The target was a PRC-barrel domain-containing protein.

Target sequence: MKGKQMVVPDEGTSRALCRYLGRRVHSTDGRTLGVVADVLADARSGAVQWLVVRVAGMRPRYRTVPVNVSIEVRGRLVVPTSRHMLLAGPPVELGVALTSPDELRLRAHWTTH

Starting minibinder sequence: MSRWVHVGLLFFKPPGVPREEFERRVREEAEEILQRGDLRFMIIAIEDEETRRPEFFERIELD

Structure prediction before any mutation:
């Protein structure tokens, strides 16, 4: 598929981004939760650890998911949550920095739910 | 600064906005985001909301 010609990024960056950016995210019951719109990596190691999902729906709502709760099931990216529980998490805007207090709120949300 | 860096962003083009105009806006916004962070570059993709199909757009760099 080629709308605009794809620009090939650096090999390491390409592999991480092809794994997540733009992928649809599903709940365990198969329902679509949204699409990965922002990918955050550890500044020291370069490891991707947070995915920001644009939640399915008419309004642009973004919620952050830790990569470690996601699994690959039959070619789909699956997160074990419901749309309701995802929306109950801390809201975020696209491209906004993830601060230490934000990280604490996210970890609490994903531990409890 | 921040422990977490943005390595990729997907922007969503609304219906009725010409693609070239939207791309210009995306570059401006992505450059602002890069200037606030520790990254020298970022991968940008665009999803047209009418097709619901994400496509890679550009690697944006600061020098």
């Amino acid at each position: 598929m080629k709308g605009k010609q794809m620009v090939v990024p650096d090999e390491g960056t390409s592999r991480a981004l092809c794994r997540y950016l733009g992928r649809r995210v599903h709940s365990t019951d198969g329902r679509t939760l949204g699409v990965v719109a922002d990918v955050l990596a550890d500044a020291r190691s370069g490891a991707v650890q947070w995915l920001v999902v644009r939640v399915a729906g008419m309004r642009p709502r973004y919620r952050t998911v830790p990569v470690n709760v996601s699994i690959e099931v039959r070619g789909r990216l699956v997160v074990p949550t419901s749309r309701h529980m995802l929306l109950a998490g801390p809201p975020v805007e696209l491209g906004v920095a993830l601060t230490s207090p934000d990280e604490l709120r996210l970890r609490a949300h994903w531990t409890t739910h | 600064m921040s422990r977490w860096v943005h390595v990729g962003l997907l922007f969503f083009k609304p219906p009725g906005v010409p693609r070239e105009e939207f791309e210009r806006r995306v570059r401006e916004e992505a450059e602002e985001i890069l200037q606030r962070g520790d990254l020298r570059f970022m991968i940008i993709a665009i999803e047209d909301e009418e097709t619901r199909r994400p496509e890679f757009f550009e690697r944006i760099e600061l020098d």

All structures and outcomes described here were predicted by computer, and none was measured in a lab.

Trial 1 made the binder changes W4F/I33Y. W4, on the first strand, lay among target L40, A41, D42, Q49, W50 and L98 and hydrogen-bonded to target E103; I33, on the helix, touched target G95. Predicted affinity decreased. F4 kept the packing but lost the hydrogen bond, while Y33 bonded to the backbone of target L94. The missing indole NH may have mattered, though neither change was tested alone.

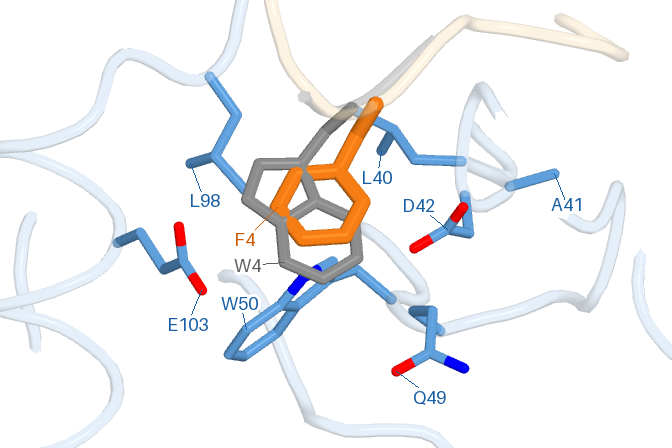
W4F beside target W50, L98 and E103, with the old side chain gray, the new one orange and target residues blue. Here and below, any dashes link polar atoms that lie close in one sampled model; the discussion ignores those that don't recur across predictions.

Trial 2, W4R/F56P, replaced the same tryptophan along with third-strand F56, which rested on target M6. The result was a predicted loss. R4 took over binder R3's salt bridges to target D42 and E103, approached the like charge of target R107 and shed most of the packing. P56 made no lasting contact. Arginine probably substituted poorly for a broad ring, and proline may have disturbed its strand.

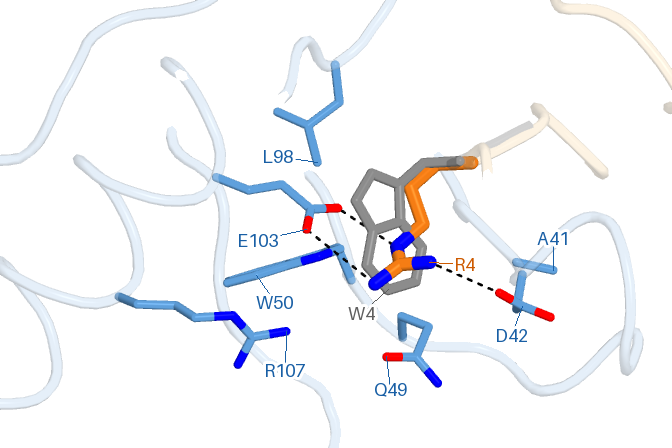
W4R with target D42, Q49, E103 and R107.

Trial 3 tested E47Y/P54I. Binder E47, on the second strand, formed a salt bridge with target R24, and loop residue P54 lay against target G22. Predicted affinity decreased sharply. Y47 found no steady partner, I54 only grazed G22, and binder R52 lost its backbone hydrogen bond to R24. The charge pair and the rigid proline may both have helped position this loop.

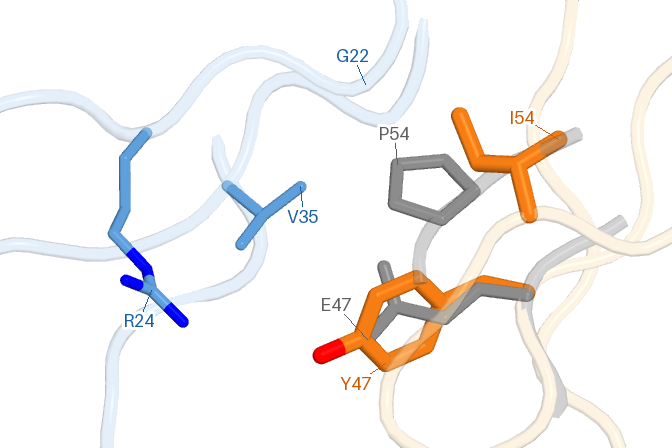
E47Y/P54I with target G22, R24 and V35.

Trial 4 introduced A45M on the second strand, where alanine scarcely reached target L21. Predicted affinity increased, and this design became the running best. M45 packed against L21, suggesting that the longer nonpolar side chain filled space alanine had left open. Elsewhere, binder V7 gained contact with target T13, and binder F41 shifted from T13 to target P9.

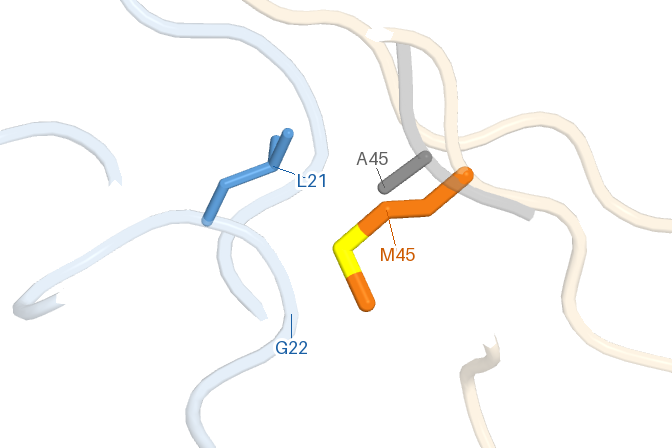
A45M beside target L21 and G22.

Trial 5 added H6F to the A45M design. First-strand H6 touched target L40 and hydrogen-bonded to target D38 and the backbone of target G95 and V96. A large predicted loss followed. F6 packed in the same place but made none of those bonds, probably leaving polar target groups covered and without a partner.

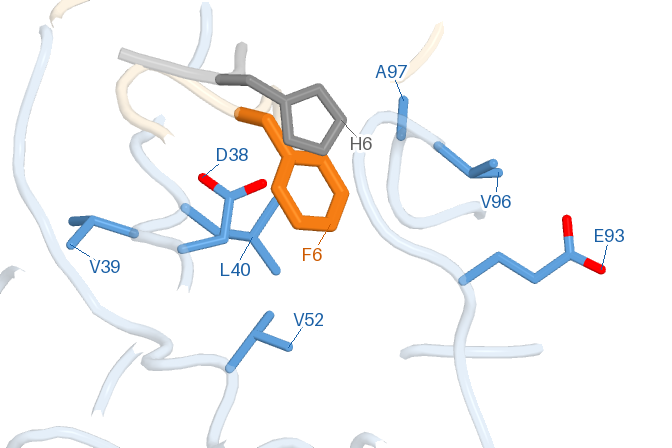
H6F among target D38, L40, V96 and A97.

Trial 6 was V7M. Binder V7 paired its backbone with target V39 and also touched target T13, L17 and A41. Predicted affinity was essentially unchanged, so valine stayed. M7 kept the same contacts, and its extra length apparently offered little.

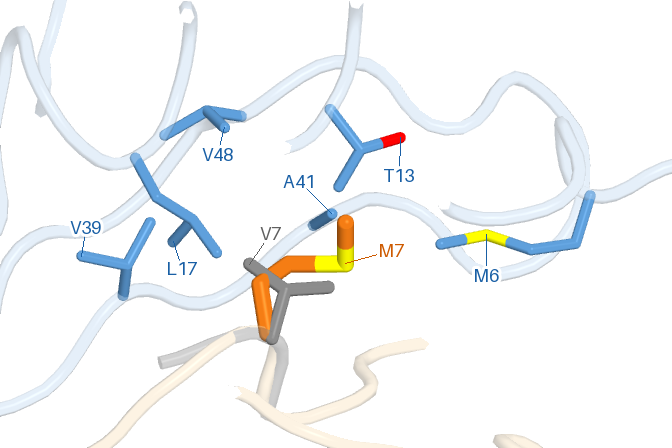
V7M with target T13, L17, V39 and A41.

Trial 7 made two first-strand changes, G8P/F11L. G8 shared a backbone hydrogen bond with target V39, and F11 leaned on target L94. Predicted affinity decreased greatly, and the binder could not be placed reliably. Proline lacks a backbone NH and could have broken the strand pairing, although F11L may have contributed.

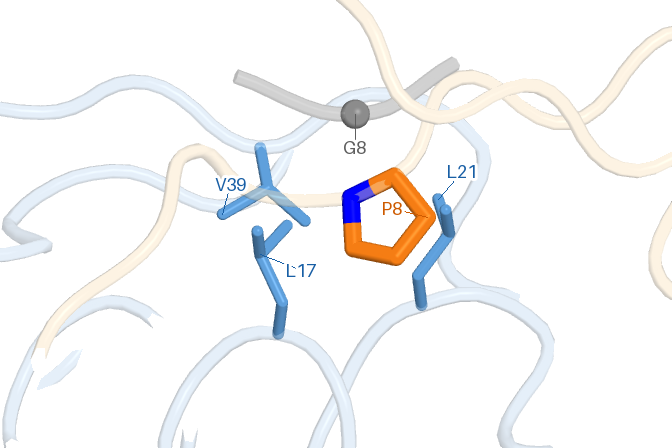
G8P laid onto the earlier design's pose, near target L17, L21 and V39.

In trial 8, D38F replaced a binder loop aspartate that touched target M6. Predicted affinity held about level, and the change was not kept. F38 lay against target K4 instead, seemingly trading one peripheral contact for another.

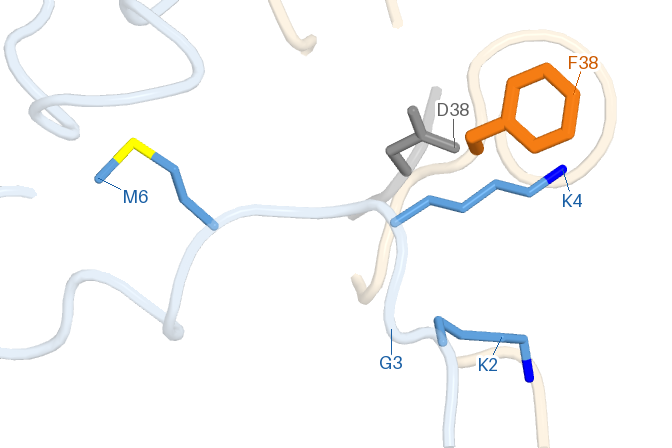
Binder D38F near target K4 and M6.

Trial 9, M45V/P54Q, altered the binder residues resting on target L21 and G22, respectively. It brought a predicted loss. Both contacts survived and Q54 bonded to the G22 backbone, but binder R52 lost its hydrogen bond to target R24. Valine's shorter reach or a looser loop could have been responsible.

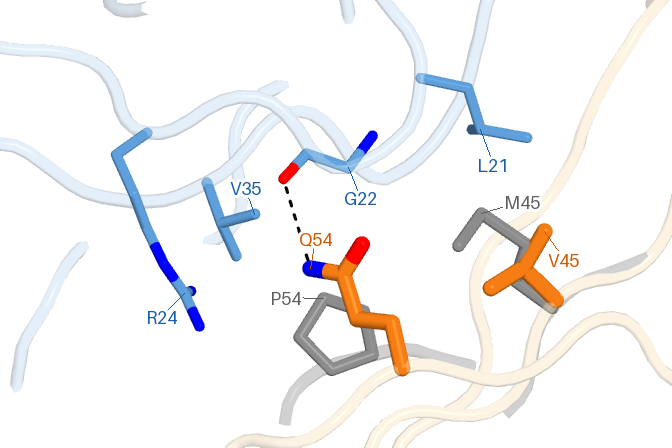
M45V/P54Q with target L21, G22 and R24.

Trial 10 tried M45K alone, at the methionine against target L21. Predicted affinity decreased steeply. K45 still touched L21, but binder R52 and P54 lost their contacts with target R24 and G22. Since lysine is similar in length to methionine, the likely cost was its charge beside a nonpolar patch.

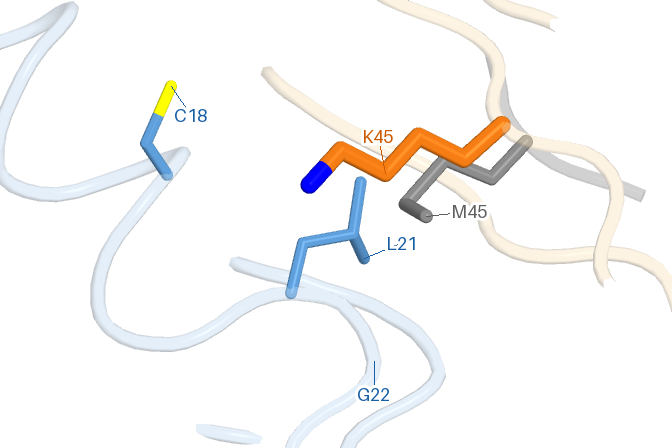
M45K beside target C18, L21 and G22.

Trial 11 tested L10Y/L39M. First-strand L10 packed and paired its backbone with target A37, while loop residue L39 just brushed target M6. The predicted loss was large. Y10 kept A37 and reached target L21, G22 and V35; M39 had no stable contact. Binder F12, R52 and P54 all lost contacts, so the bulkier tyrosine may have displaced its neighbours.

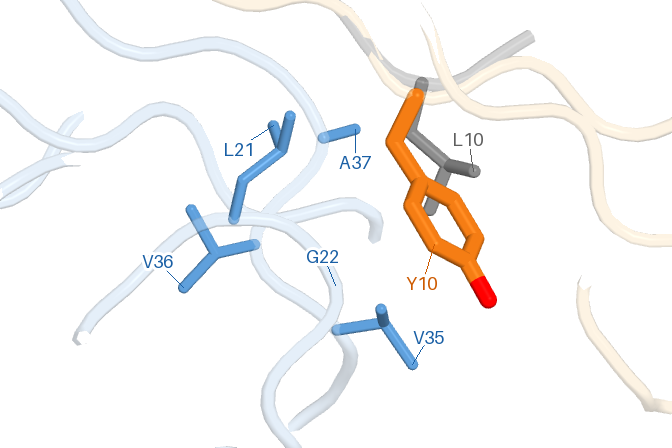
L10Y among target L21, G22, V35 and A37.

Trial 12 was F12W/E29R. First-strand F12 sat against target V35, A37 and R54, and E29, on the helix, hardly met target L94. Predicted affinity decreased markedly. Both new residues kept the same partners, so the contacts did not explain the result.

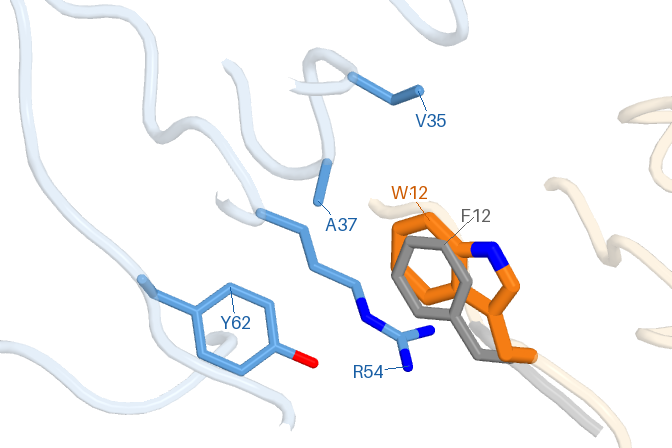
F12W with target V35, A37, R54 and Y62.

Trial 13, E29D/F41T, changed that same glutamate near target L94 and second-strand F41, which touched target P9. The pair gave a predicted gain and joined A45M in the running best. D29 had no steady contact, T41 still met P9, and binder R36 lost a hydrogen bond to target G95. These contacts offered no clear cause; threonine's preference for strands might have helped, but neither change was isolated.

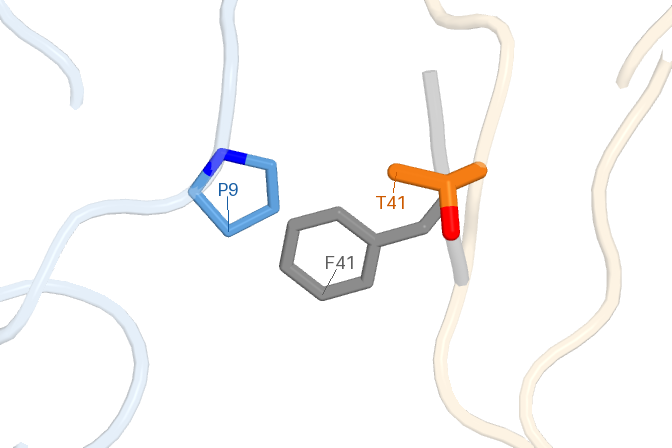
F41T beside target P9.

Trial 14 put G8N into the new running best, at the glycine paired with target V39. There was a large predicted loss, with no dependable binding pose. Unlike proline, asparagine retains its backbone NH, which suggested that the site also lacked room for a side chain.

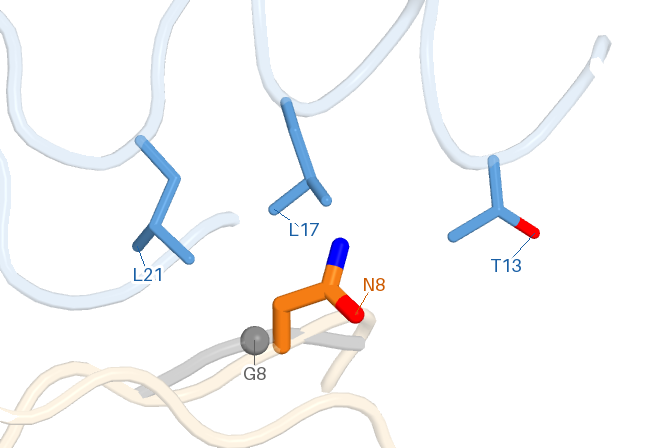
G8N near target T13, L17 and L21.

Trial 15 tested H6F/L39K. Binder H6 bonded to target D38, G95 and V96, and binder L39 now rested on target V7. Predicted affinity decreased heavily. F6 touched only G95, K39 had no lasting partner, and binder G8 lost its backbone bond to target V39. Judging by trial 5, removing the histidine could have accounted for much of this.

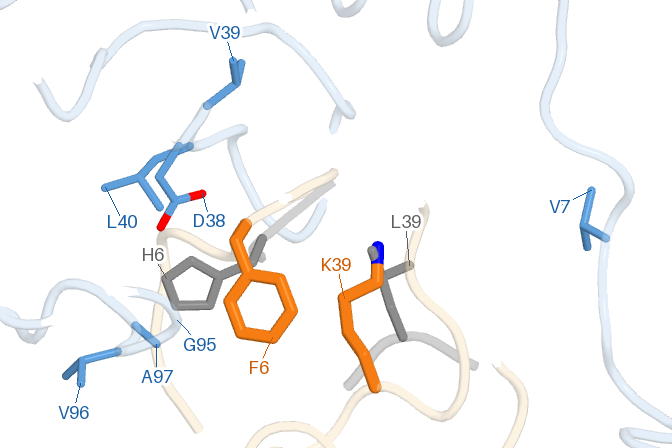
H6F/L39K with target V7, D38, G95 and V96.

Trial 16, G8Y/T41L, replaced the binder glycine opposite target V39 and the threonine on target P9. Predicted affinity decreased drastically, and the pose was too uncertain to assign contacts. Crowding by tyrosine would fit the other results at position 8, leaving the effect of T41L unknown.

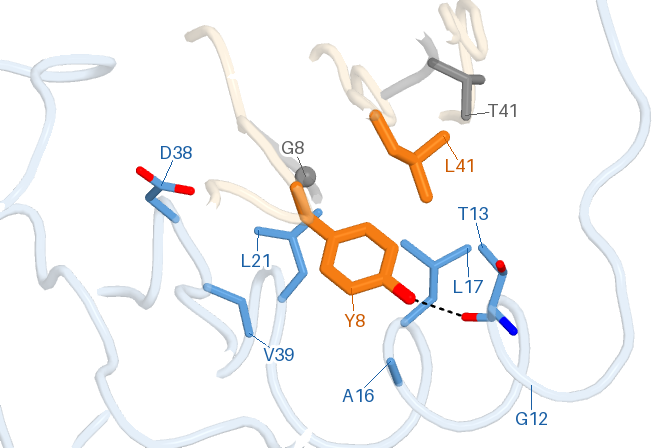
G8Y/T41L near target T13, L17, L21 and V39.

Trial 17 introduced V5F. First-strand V5 touched target A41 and A43 and paired its backbone with A41. Neither a predicted gain nor a loss emerged, and the running best stood. F5 kept the backbone bond and exchanged packing against A41 for target V7, apparently an even trade.

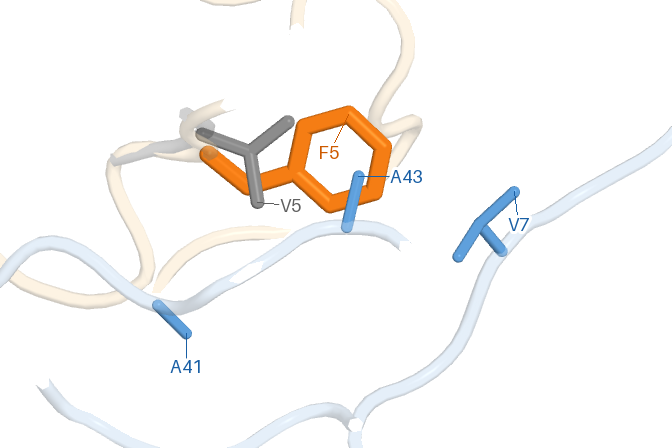
V5F with target V7, A41 and A43.

Trial 18 made the changes L10P/R52W. Binder L10 and loop residue R52 used their backbones to hydrogen-bond with target A37 and R24, respectively. A steep predicted loss resulted, with no trustworthy placement of the binder. Proline plausibly interrupted the strand pairing, though tryptophan could also have upset the loop.

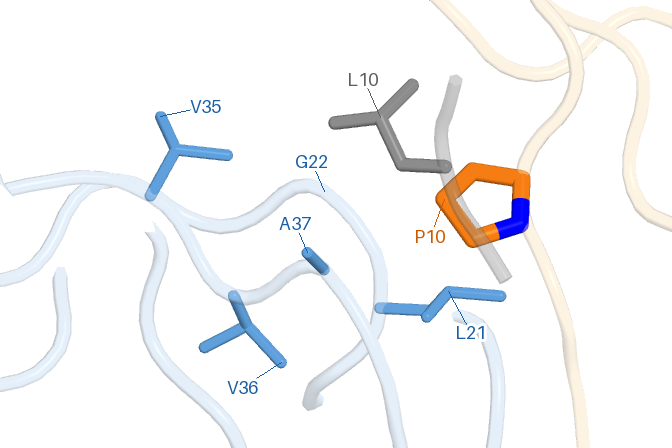
L10P near target V35, V36 and A37.

Trial 19, H6M/E47Q, replaced the histidine bonded to target D38, G95 and V96 and the glutamate paired with target R24. Predicted affinity decreased sharply. M6 packed without hydrogen bonds, Q47 merely skimmed target V35, and binder R52 lost its bond to R24. The lost polar interactions were the likely cause, but the two sites' shares could not be separated.

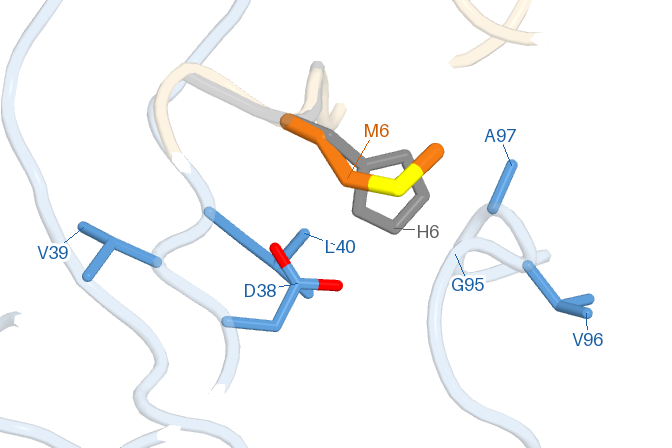
H6M among target D38, L40, G95 and V96.

The best design overall came from trial 13 and carried E29D/F41T/A45M. Its interface was confidently modelled, and its predicted affinity was higher than that of the start.

Final sequence: MSRWVHVGLLFFKPPGVPREEFERRVREDAEEILQRGDLRTMIIMIEDEETRRPEFFERIELD

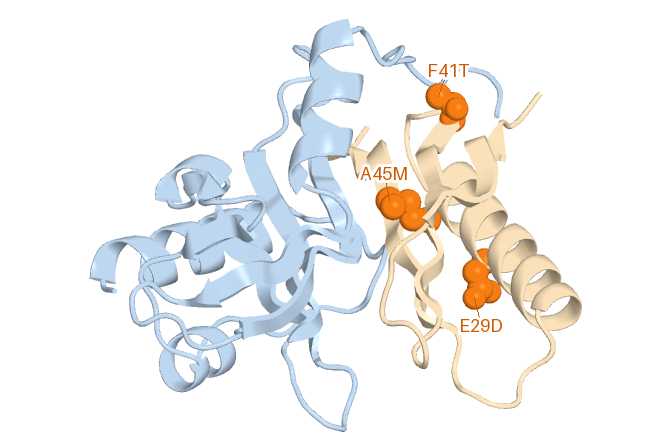
The final complex, with the target pale blue, the binder pale orange and side chains that differ from the start as orange spheres.

For this target, the predictions favored a binder strand whose backbone paired with target A41, V39 and A37 through binder positions 5, 7, 8 and 10. They favored glycine at 8, where every variant lost its reliable pose, and histidine at 6, whose hydrogen bonds to target D38, G95 and V96 were not made up for by nonpolar packing. Tryptophan at 4 offered both broad packing and a bond to target E103, while positions 5 and 7 tolerated larger nonpolar residues without benefit.

Beside that strand, the clearest preference was for a long, uncharged side chain such as methionine at binder position 45, against target L21. Paired changes gave less certain support for keeping binder L10, F12, P54 and the acidic E47 opposite target R24, and for adopting E29D/F41T. The predictions argued against proline in the pairing strand, lysine at 45, and changes that cost binder R52 its backbone bond to target R24, even when they added contacts elsewhere.